Biochemist: What surface of the target does this nanobody cover?

Structural biologist: A largely helical face of the bacterial small ribosomal subunit protein bS20, where arginines and lysines surround a hydrophobic patch. The binder reaches it mainly through CDR3. Both the structures and the changes in binding are a computer model's predictions, not measurements.

Biochemist: The target sequence is: MANTPSALKNIRITERRTSQNNFWRVRMKKALKDLRLNKDKSKTEELARKAQSIISKAAKRRVVHKNKAARLVARIFNK

The starting nanobody is: QVQLVESGGGLVQAGGSLRLSCAVSGRTFSEYGMGWFRQAPGKEREFVAGISWDGGRTYVADSAKGRFTISRDNAKNSVYLQMDSLKPEDTALYYCAANDLSTDDVADDERDYDYWGQGTQVTVSS

Predicted structure:
């Protein structure tokens, strides 16, 4: 078990990054799930735009690679 | 946290069949898009087949079309690859993979998959 100051700092940095990744991944997953389960055609465009917005923000925060974000958005709007 | 365990690989004669299984741990299996990939020695890993979160859509790579069928059983947290009419060029390490950010469509790019199994070897002799 390492208790050096450098090792403790690295543990805290890793925990913060994991929490940020979990937060944005949860939001992306919920938006994608809402879109997948949606039965109301009048809401489809709204849910798709919401999912796109969340995915784009997650990509800006580097929670998901921008190329994966682009592929996700393309799939949302393609059938 | 999420573990994928492939099974069902082995040695089979050309023209034969195998059924691969992938057991997925965790409480959210029904939200994952699932895929099978394979890697032959000296080659890059390639997409074989994929299935949407609810099983409503499947996609099979051209090299396996008409011969391989992907299915899933959300009650058993499992995905399957039925491989028929096997050829020596199907020899590879087969991986199960899960996409946690799935849509209704099937992702065919390995970079879209978040969790991977260790692989099961399929060897097809002539």
């Amino acid at each position: 078990m390492a208790n050096t100051p450098s090792a403790l700092k690295n543990i805290r940095i890793t925990e913060r990054r994991t929490s940020q990744n979990n937060f944005w991944r949860v939001r992306m997953k919920k938006a994608l799930k809402d879109l997948r389960l949606n039965k109301d055609k009048s809401k489809t465009e709204e849910l798709a735009r919401k999912a796109q917005s969340i995915i784009s923000k997650a990509a800006k925060r580097r929670v998901v690679h921008k190329n994966k974000a682009a592929r996700l958005v393309a799939r949302i709007f393609n059938k | 946290q999420v573990q994928l365990v492939e099974s069902g690989g082995g040695l089979v004669q050309a023209g034969g069949s195998l059924r691969l299984s992938c057991a997925v741990s965790g409480r959210t299996f029904s939200e994952y898009g699932m895929g099978w990939f394979r890697q032959a020695p000296g080659k890059e890993r390639e997409f074989v087949a994929g299935i949407s979160w609810d099983g409503g859509r499947t996609y099979v790579a051209d090299s396996a079309k008409g011969r391989f069928t992907i299915s899933r059983d959300n009650a058993k947290n499992s995905v399957y690859l039925q491989m028929d009419s096997l050829k020596p060029e199907d020899t590879a390490l087969y991986y199960c993979a899960a996409n946690d950010l799935s849509t209704d469509d099937v992702a065919d790019d390995e970079r879209d998959y978040d969790y991977w199994g260790q692989g099961t070897q399929v060897t097809v002799s002539s």

Numbering runs sequentially along each chain, with no antibody scheme. Every substitution is in the binder, and each mutant is compared with the parent sequence, the best design so far. What happens with Ser102 to Ala, Thr103 to Val and Ala107 to Ser?

Structural biologist: This CDR3 mutant underperforms in silico. Ala102 keeps the backbone hydrogen bond to target Arg36, Val103 settles against target Arg75, and position 107 stays peripheral. The binder's Asp112 stops packing against target Arg71, but the contacts offer no clear explanation.

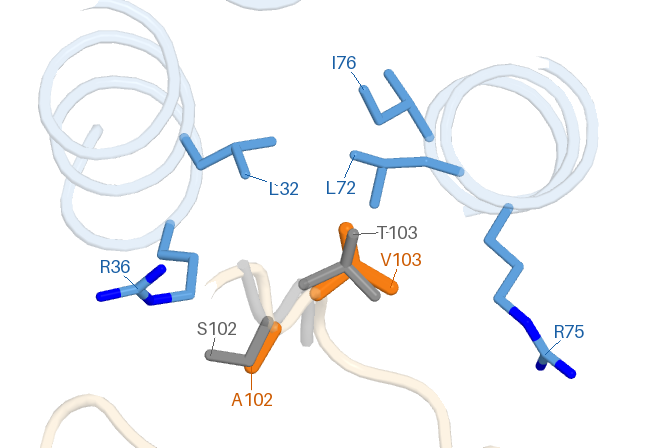
Thr103 to Val and Ser102 to Ala near target Arg36 and Arg75, with old side chains gray, new ones orange and target residues blue. Dashes in these pictures mark polar contacts in a single prediction; some don't hold up in repeat predictions, and the text doesn't count them.

Biochemist: What about Leu101 to Tyr with Ser102 to Ala?

Structural biologist: A large predicted loss. The parent's Leu101 lies against target Met28, Leu32 and Leu72, flanked by Arg25 and Lys68. The mutant has no reliable placement, so I cannot say how the ring fits or which substitution is responsible.

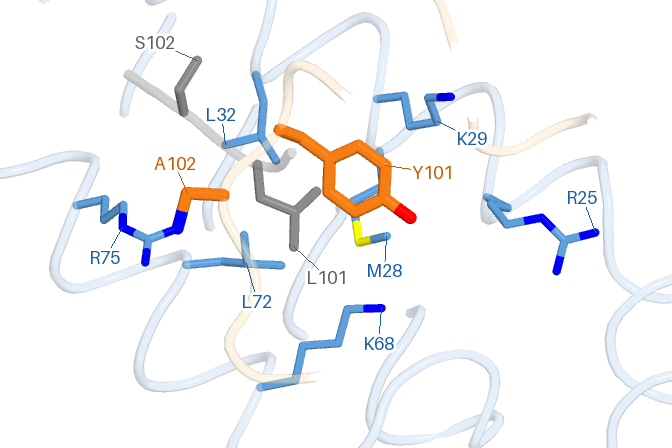
Leu101 to Tyr and Ser102 to Ala near target Met28, Leu32 and Leu72.

Biochemist: And Trp53 to Asp, Ser102 to Trp and Thr103 to Ala?

Structural biologist: That underperforms badly in silico, with no trustworthy complex. Trp53, in CDR2, normally rests on target Arg36 and Leu37. Losing its broad nonpolar face may matter, though new bulk at 102 could also contribute.

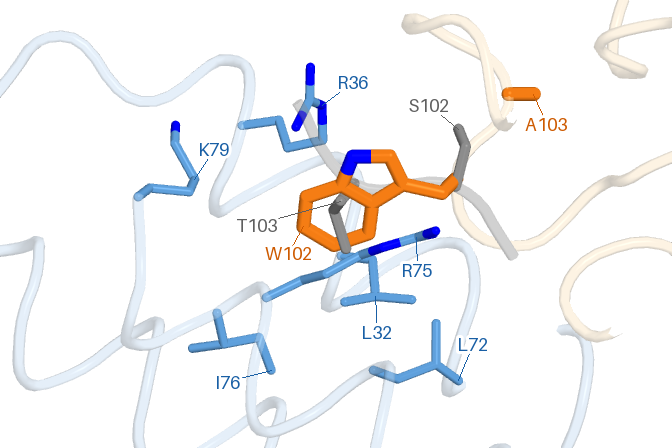
Ser102 to Trp and Thr103 to Ala near target Leu32, Arg36 and Arg75.

Biochemist: Suppose we take Trp53 to Met, Ala107 to Asp and Asp114 to Glu.

Structural biologist: The predicted loss is large, and the binding mode uncertain. The tryptophan ring goes again, and Asp114, which forms salt bridges with target Arg25 and Lys68, is lengthened. Glutamate keeps the charge but might misplace it.

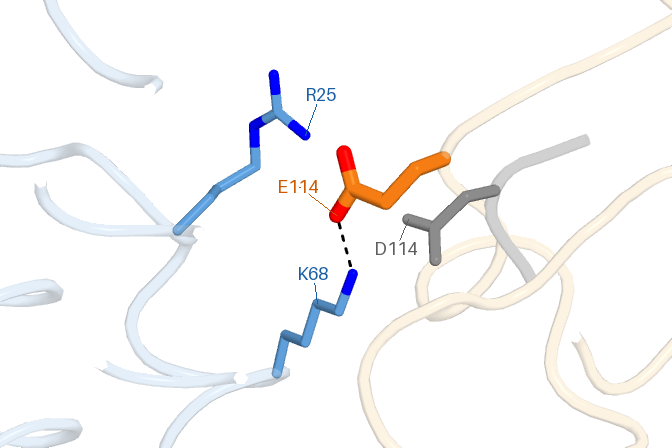
Asp114 to Glu beside target Arg25 and Lys68.

Biochemist: How about Glu31 to Asp, Asn99 to Asp and Thr103 to Val?

Structural biologist: It outperforms in silico and becomes the parent sequence. In CDR1, Asp31 pairs with target Lys33 and Arg36, where glutamate reached only Lys33. Asn99 merely grazed target Lys68, whereas Asp99 forms a salt bridge with target Arg75, which Val103 also leans on. Better charge pairing plausibly helps on so basic a surface, though no substitution is isolated.

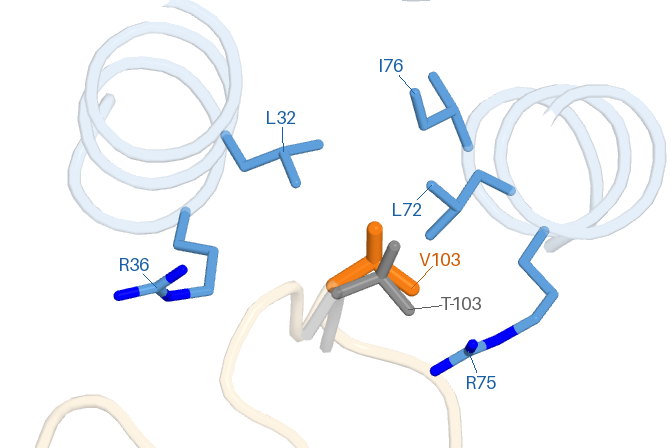
Thr103 to Val near target Leu32, Arg75 and Ile76.

Biochemist: What comes of Asp31 to Thr, Arg57 to Gln and Asp104 to Glu?

Structural biologist: A steep predicted loss, without a dependable pose. Threonine cannot make Asp31's salt bridges to target Lys33 and Arg36. That is my main suspect, since the binder's Arg57 and Asp104 hardly touch the target in the parent.

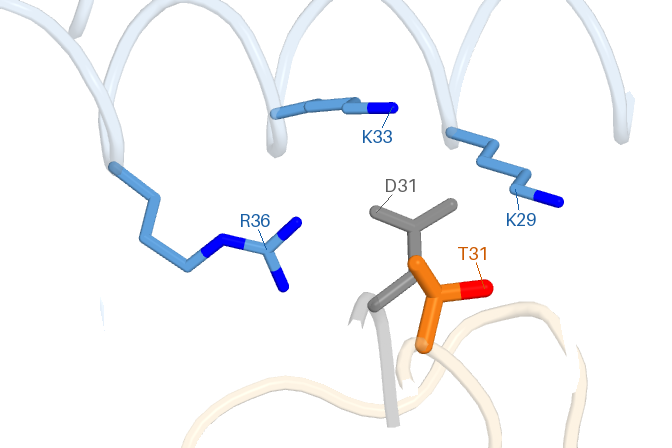
Asp31 to Thr near target Lys29, Lys33 and Arg36.

Biochemist: And Asp31 to Glu, Asp104 to Tyr and Ala107 to Ser?

Structural biologist: Essentially level in silico, so the parent stays. Glu31 holds target Lys33 but loses Arg36, while Tyr104 spreads over target Leu35, Ile76 and Lys79. Ser107 remains marginal. The extra packing may offset the missing salt bridge.

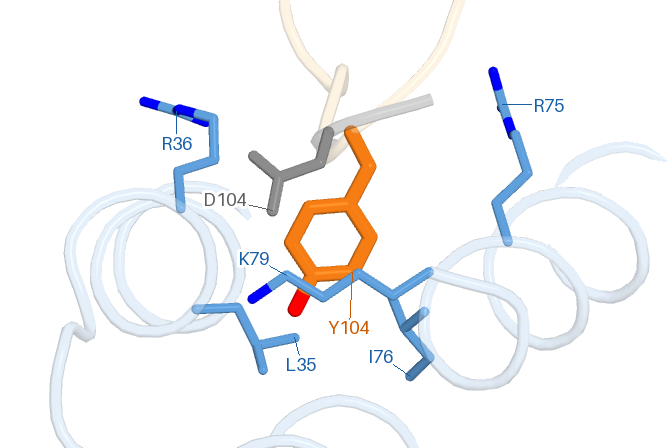
Asp104 to Tyr near target Leu35, Ile76 and Lys79.

Biochemist: What does Asp109 to Leu with Asp112 to Tyr do?

Structural biologist: It underperforms severely in silico and yields no convincing complex. Both aspartates form salt bridges with target Arg71. Neutral replacements probably leave that arginine uncompensated, close to the binder's own positive Arg111.

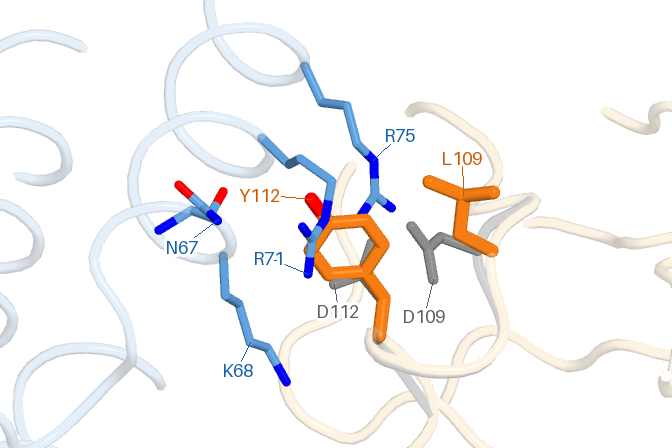
Asp112 to Tyr and Asp109 to Leu, overlaid on the parent's pose, near target Lys68, Arg71 and Arg75.

Biochemist: Take Leu101 to Phe and Val106 to His.

Structural biologist: That is a predicted loss. The ring keeps leucine's partners and adds target Lys29 and Lys68. However, His106 makes no lasting contact where valine brushed target Arg75, and the binder's Asp114 loses target Arg25. Broader packing evidently guarantees nothing, and the cause remains unclear.

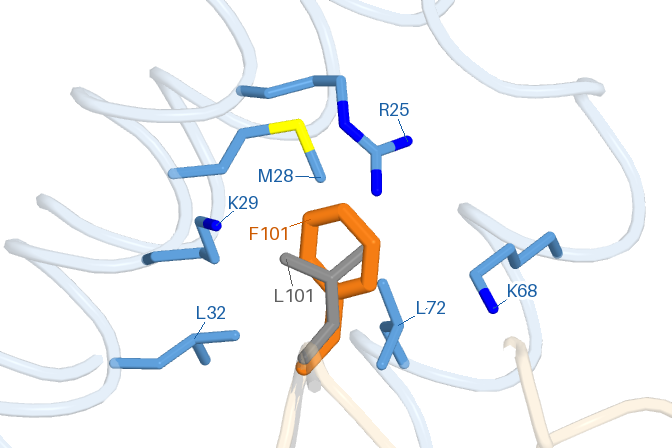
Leu101 to Phe among target Met28, Lys29, Leu32 and Leu72.

Biochemist: What about Ser102 to Ile and Val106 to Pro?

Structural biologist: No appreciable predicted change, and neither is kept. Ile102 trades serine's side-chain hydrogen bond to target Arg36 for packing, retaining the backbone bond. Pro106 only skims target Arg75, and the binder's Asp99 switches from that arginine to target Lys68.

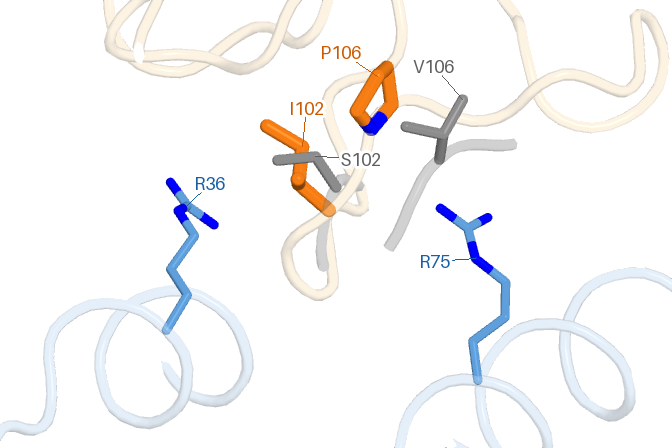
Ser102 to Ile and Val106 to Pro near target Arg36 and Arg75.

Biochemist: How does Asp100 to Thr, Ser102 to Ala and Arg111 to Glu fare?

Structural biologist: It underperforms by a wide margin in silico, with no reliable pose. Glu111 should in principle relieve repulsion from target Arg71, but Thr100 gives up the charge that pairs with target Lys29. Any benefit of the reversal is hidden.

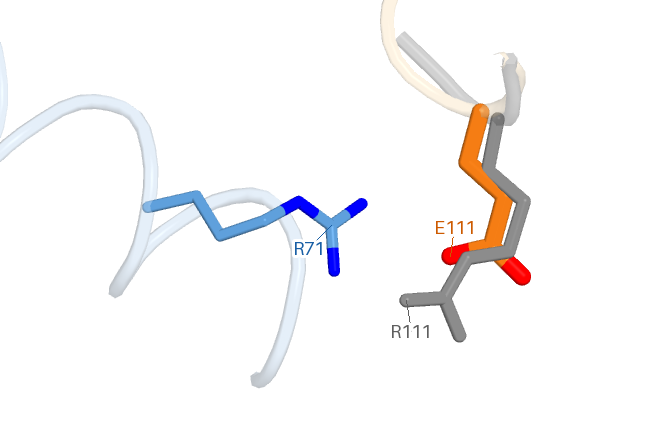
Arg111 to Glu, overlaid on the parent's pose, beside target Arg71.

Biochemist: And Asp100 to Thr and Ser102 to Ala, with Val106 to Gln?

Structural biologist: Again a large predicted loss and an unresolved placement, this time with the binder's Arg111 intact. Alanine can still supply a backbone bond to target Arg36, so I suspect the missing salt bridge between Asp100 and target Lys29.

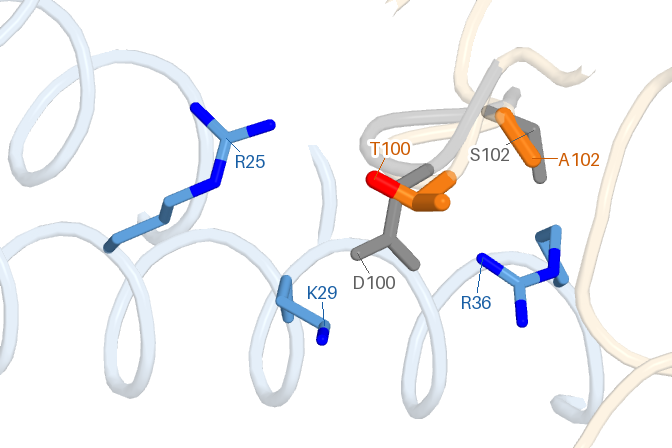
Asp100 to Thr and Ser102 to Ala, overlaid on the parent's pose, near target Arg25, Lys29 and Arg36.

Biochemist: Consider Ser102 to Gln, Asp109 to Gln and Asp112 to Glu.

Structural biologist: This mutant underperforms heavily in silico. Gln102 keeps the backbone bond to target Arg36, and Glu112 still pairs with target Arg71 while gaining contact with Lys68. But Gln109 loses its salt bridge to target Arg71, as does the binder's Asp99 with target Arg75. Weaker charge pairing may outweigh the new contacts.

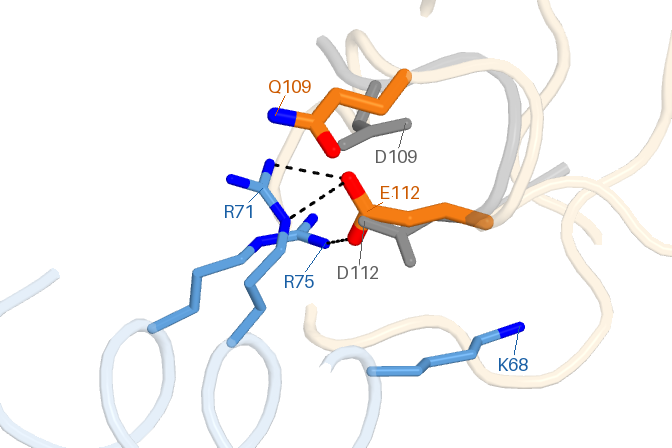
Asp112 to Glu and Asp109 to Gln near target Lys68, Arg71 and Arg75.

Biochemist: What of Ser102 to Ala with Asp105 to Ser?

Structural biologist: A predicted gain, and both enter the parent sequence. Ala102 retains only the backbone bond to target Arg36. Asp105 lay against target Arg75 without a salt bridge; Ser105 keeps its backbone bond there and adds another hydrogen bond. A small hydroxyl may suit that spot better, though alanine could share the credit.

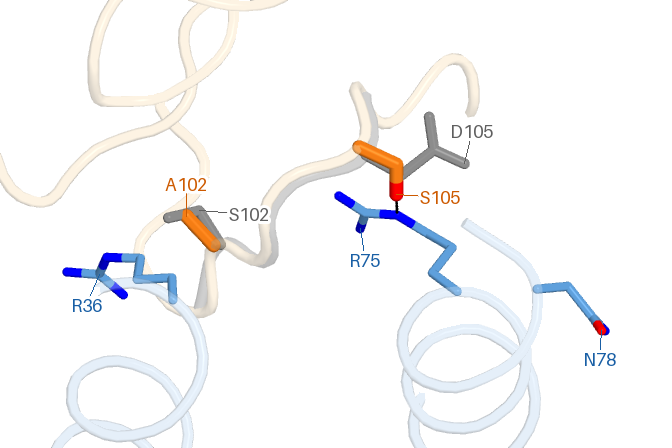
Ser102 to Ala and Asp105 to Ser near target Arg36, Arg75 and Asn78.

Biochemist: And Asp100 to Gln, Val103 to Tyr and Ala107 to Asn?

Structural biologist: The predicted loss is large. Gln100 hydrogen-bonds to target Lys29, replacing salt bridges to both Lys29 and Arg25. Tyr103 reaches target Leu35, Arg36 and Ile76 as well as Arg75, but that arginine loses its salt bridge to the binder's Asp99 and its backbone bond to Ser105. Asn107 stays peripheral. Extra packing seems a poor exchange for those polar contacts.

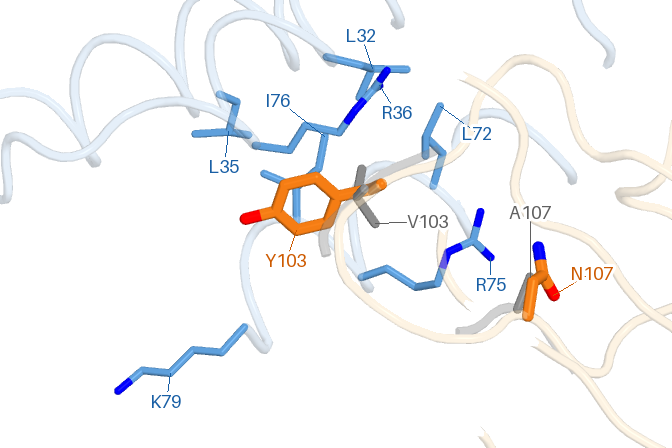
Val103 to Tyr and Ala107 to Asn near target Leu35, Arg36, Arg75 and Ile76.

Biochemist: What happens with Asp100 to Asn, Leu101 to Phe and Asp114 to Arg?

Structural biologist: It underperforms sharply in silico, and no credible complex emerges. Asn100 removes the charge facing target Arg25 and Lys29, while Arg114 puts a positive group where aspartate paired with target Lys68. Electrostatics is the likely problem, leaving phenylalanine's effect unreadable.

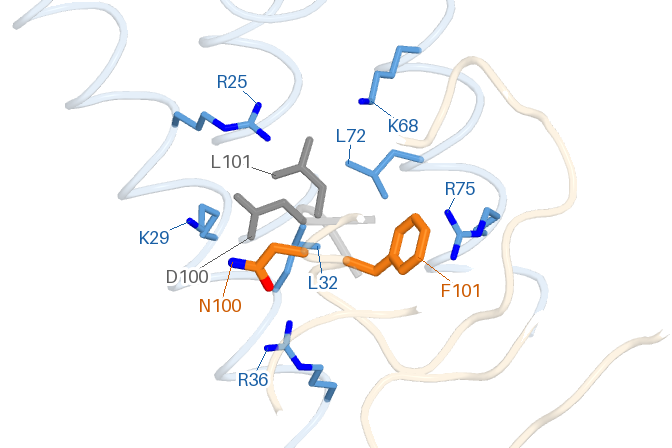
Leu101 to Phe and Asp100 to Asn, overlaid on the parent's pose, near target Arg25, Lys29, Leu32 and Leu72.

Biochemist: How about Leu101 to Tyr, Asp104 to Lys and Val106 to Pro?

Structural biologist: It outperforms in silico, giving a new parent sequence. Leu101 here touched target Leu32 and Leu72; Tyr101 also covers Met28, Lys29 and Lys68. Lys104 still lies against target Arg36 but forfeits a salt bridge to Lys79, and Pro106 remains marginal. The binder's Arg111 gains a backbone bond to target Arg71, while Ser105 loses its extra hydrogen bond. Fuller coverage of the hydrophobic patch may help, but tyrosine appeared in an earlier large loss, so its surroundings seem to matter.

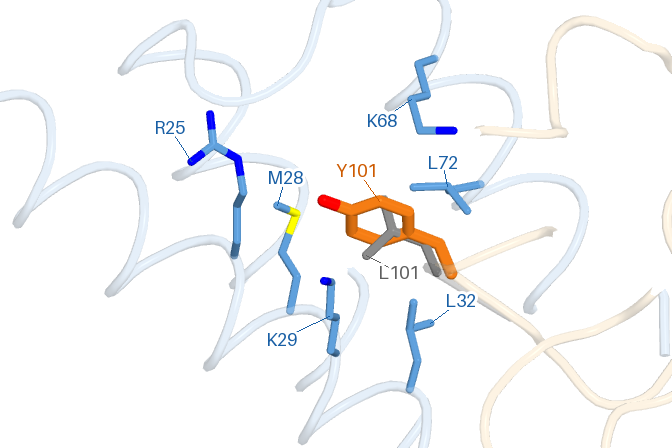
Leu101 to Tyr among target Met28, Lys29, Leu32, Lys68 and Leu72.

Biochemist: And Asp31 to Glu, Tyr101 to Phe and Val103 to Thr?

Structural biologist: About even in silico, so the parent stands. Phe101 covers tyrosine's partners plus target Arg25, suggesting the hydroxyl is dispensable. Glu31 loses target Arg36, while Thr103 adds a hydrogen bond to target Arg75. The binder's Asp100 and Asp112 gain salt bridges to target Arg25 and Arg75, respectively, without a net predicted benefit.

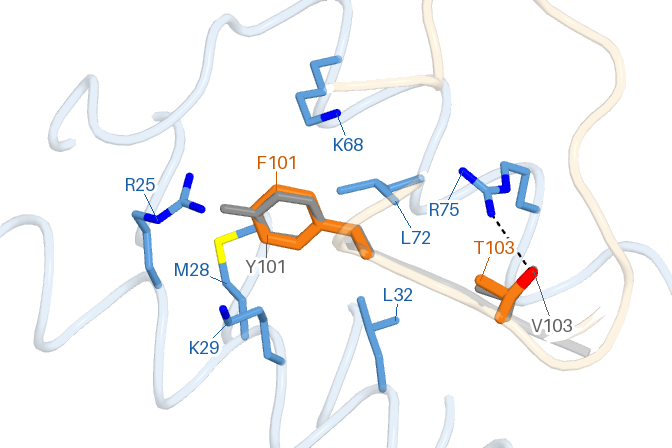
Tyr101 to Phe and Val103 to Thr near target Met28, Leu32, Leu72 and Arg75.

Biochemist: Which design comes out best overall?

Structural biologist: The one carrying Asp31, Asp99, Tyr101, Ala102, Val103, Lys104, Ser105 and Pro106. It shows a large predicted gain over the start, with a confidently modelled interface.

Its sequence is: QVQLVESGGGLVQAGGSLRLSCAVSGRTFSDYGMGWFRQAPGKEREFVAGISWDGGRTYVADSAKGRFTISRDNAKNSVYLQMDSLKPEDTALYYCAADDYAVKSPADDERDYDYWGQGTQVTVSS

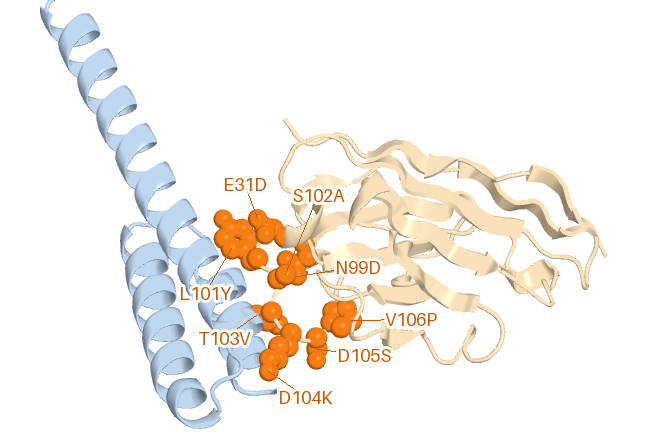
The final complex, with the target pale blue, the binder pale orange and side chains differing from the start as orange spheres.

Biochemist: So what does this target want from a binder?

Structural biologist: The predictions favor well-placed acids around a hydrophobic center. Binder aspartates at 31, 99, 100, 112 and 114 meet target Lys33 and Arg36, Arg75, Lys29, Arg71 and Lys68, respectively. Position 101 takes leucine or, in a suitable loop, an aromatic ring over target Met28, Leu32 and Leu72, while Trp53 covers target Arg36 and Leu37.

Position 102 grips target Arg36 through its backbone, accommodating serine, alanine or isoleucine. Against target Arg75, the predictions favor valine or threonine at 103 and serine at 105. Position 104 is permissive, accepting even lysine, so acidity is not needed everywhere.

Avoid neutralizing position 31 or 100, replacing Trp53 or Asp114, or altering Asp109 and Asp112 together. Every such mutant shows a large predicted loss, although each carries several substitutions, so individual blame remains an inference.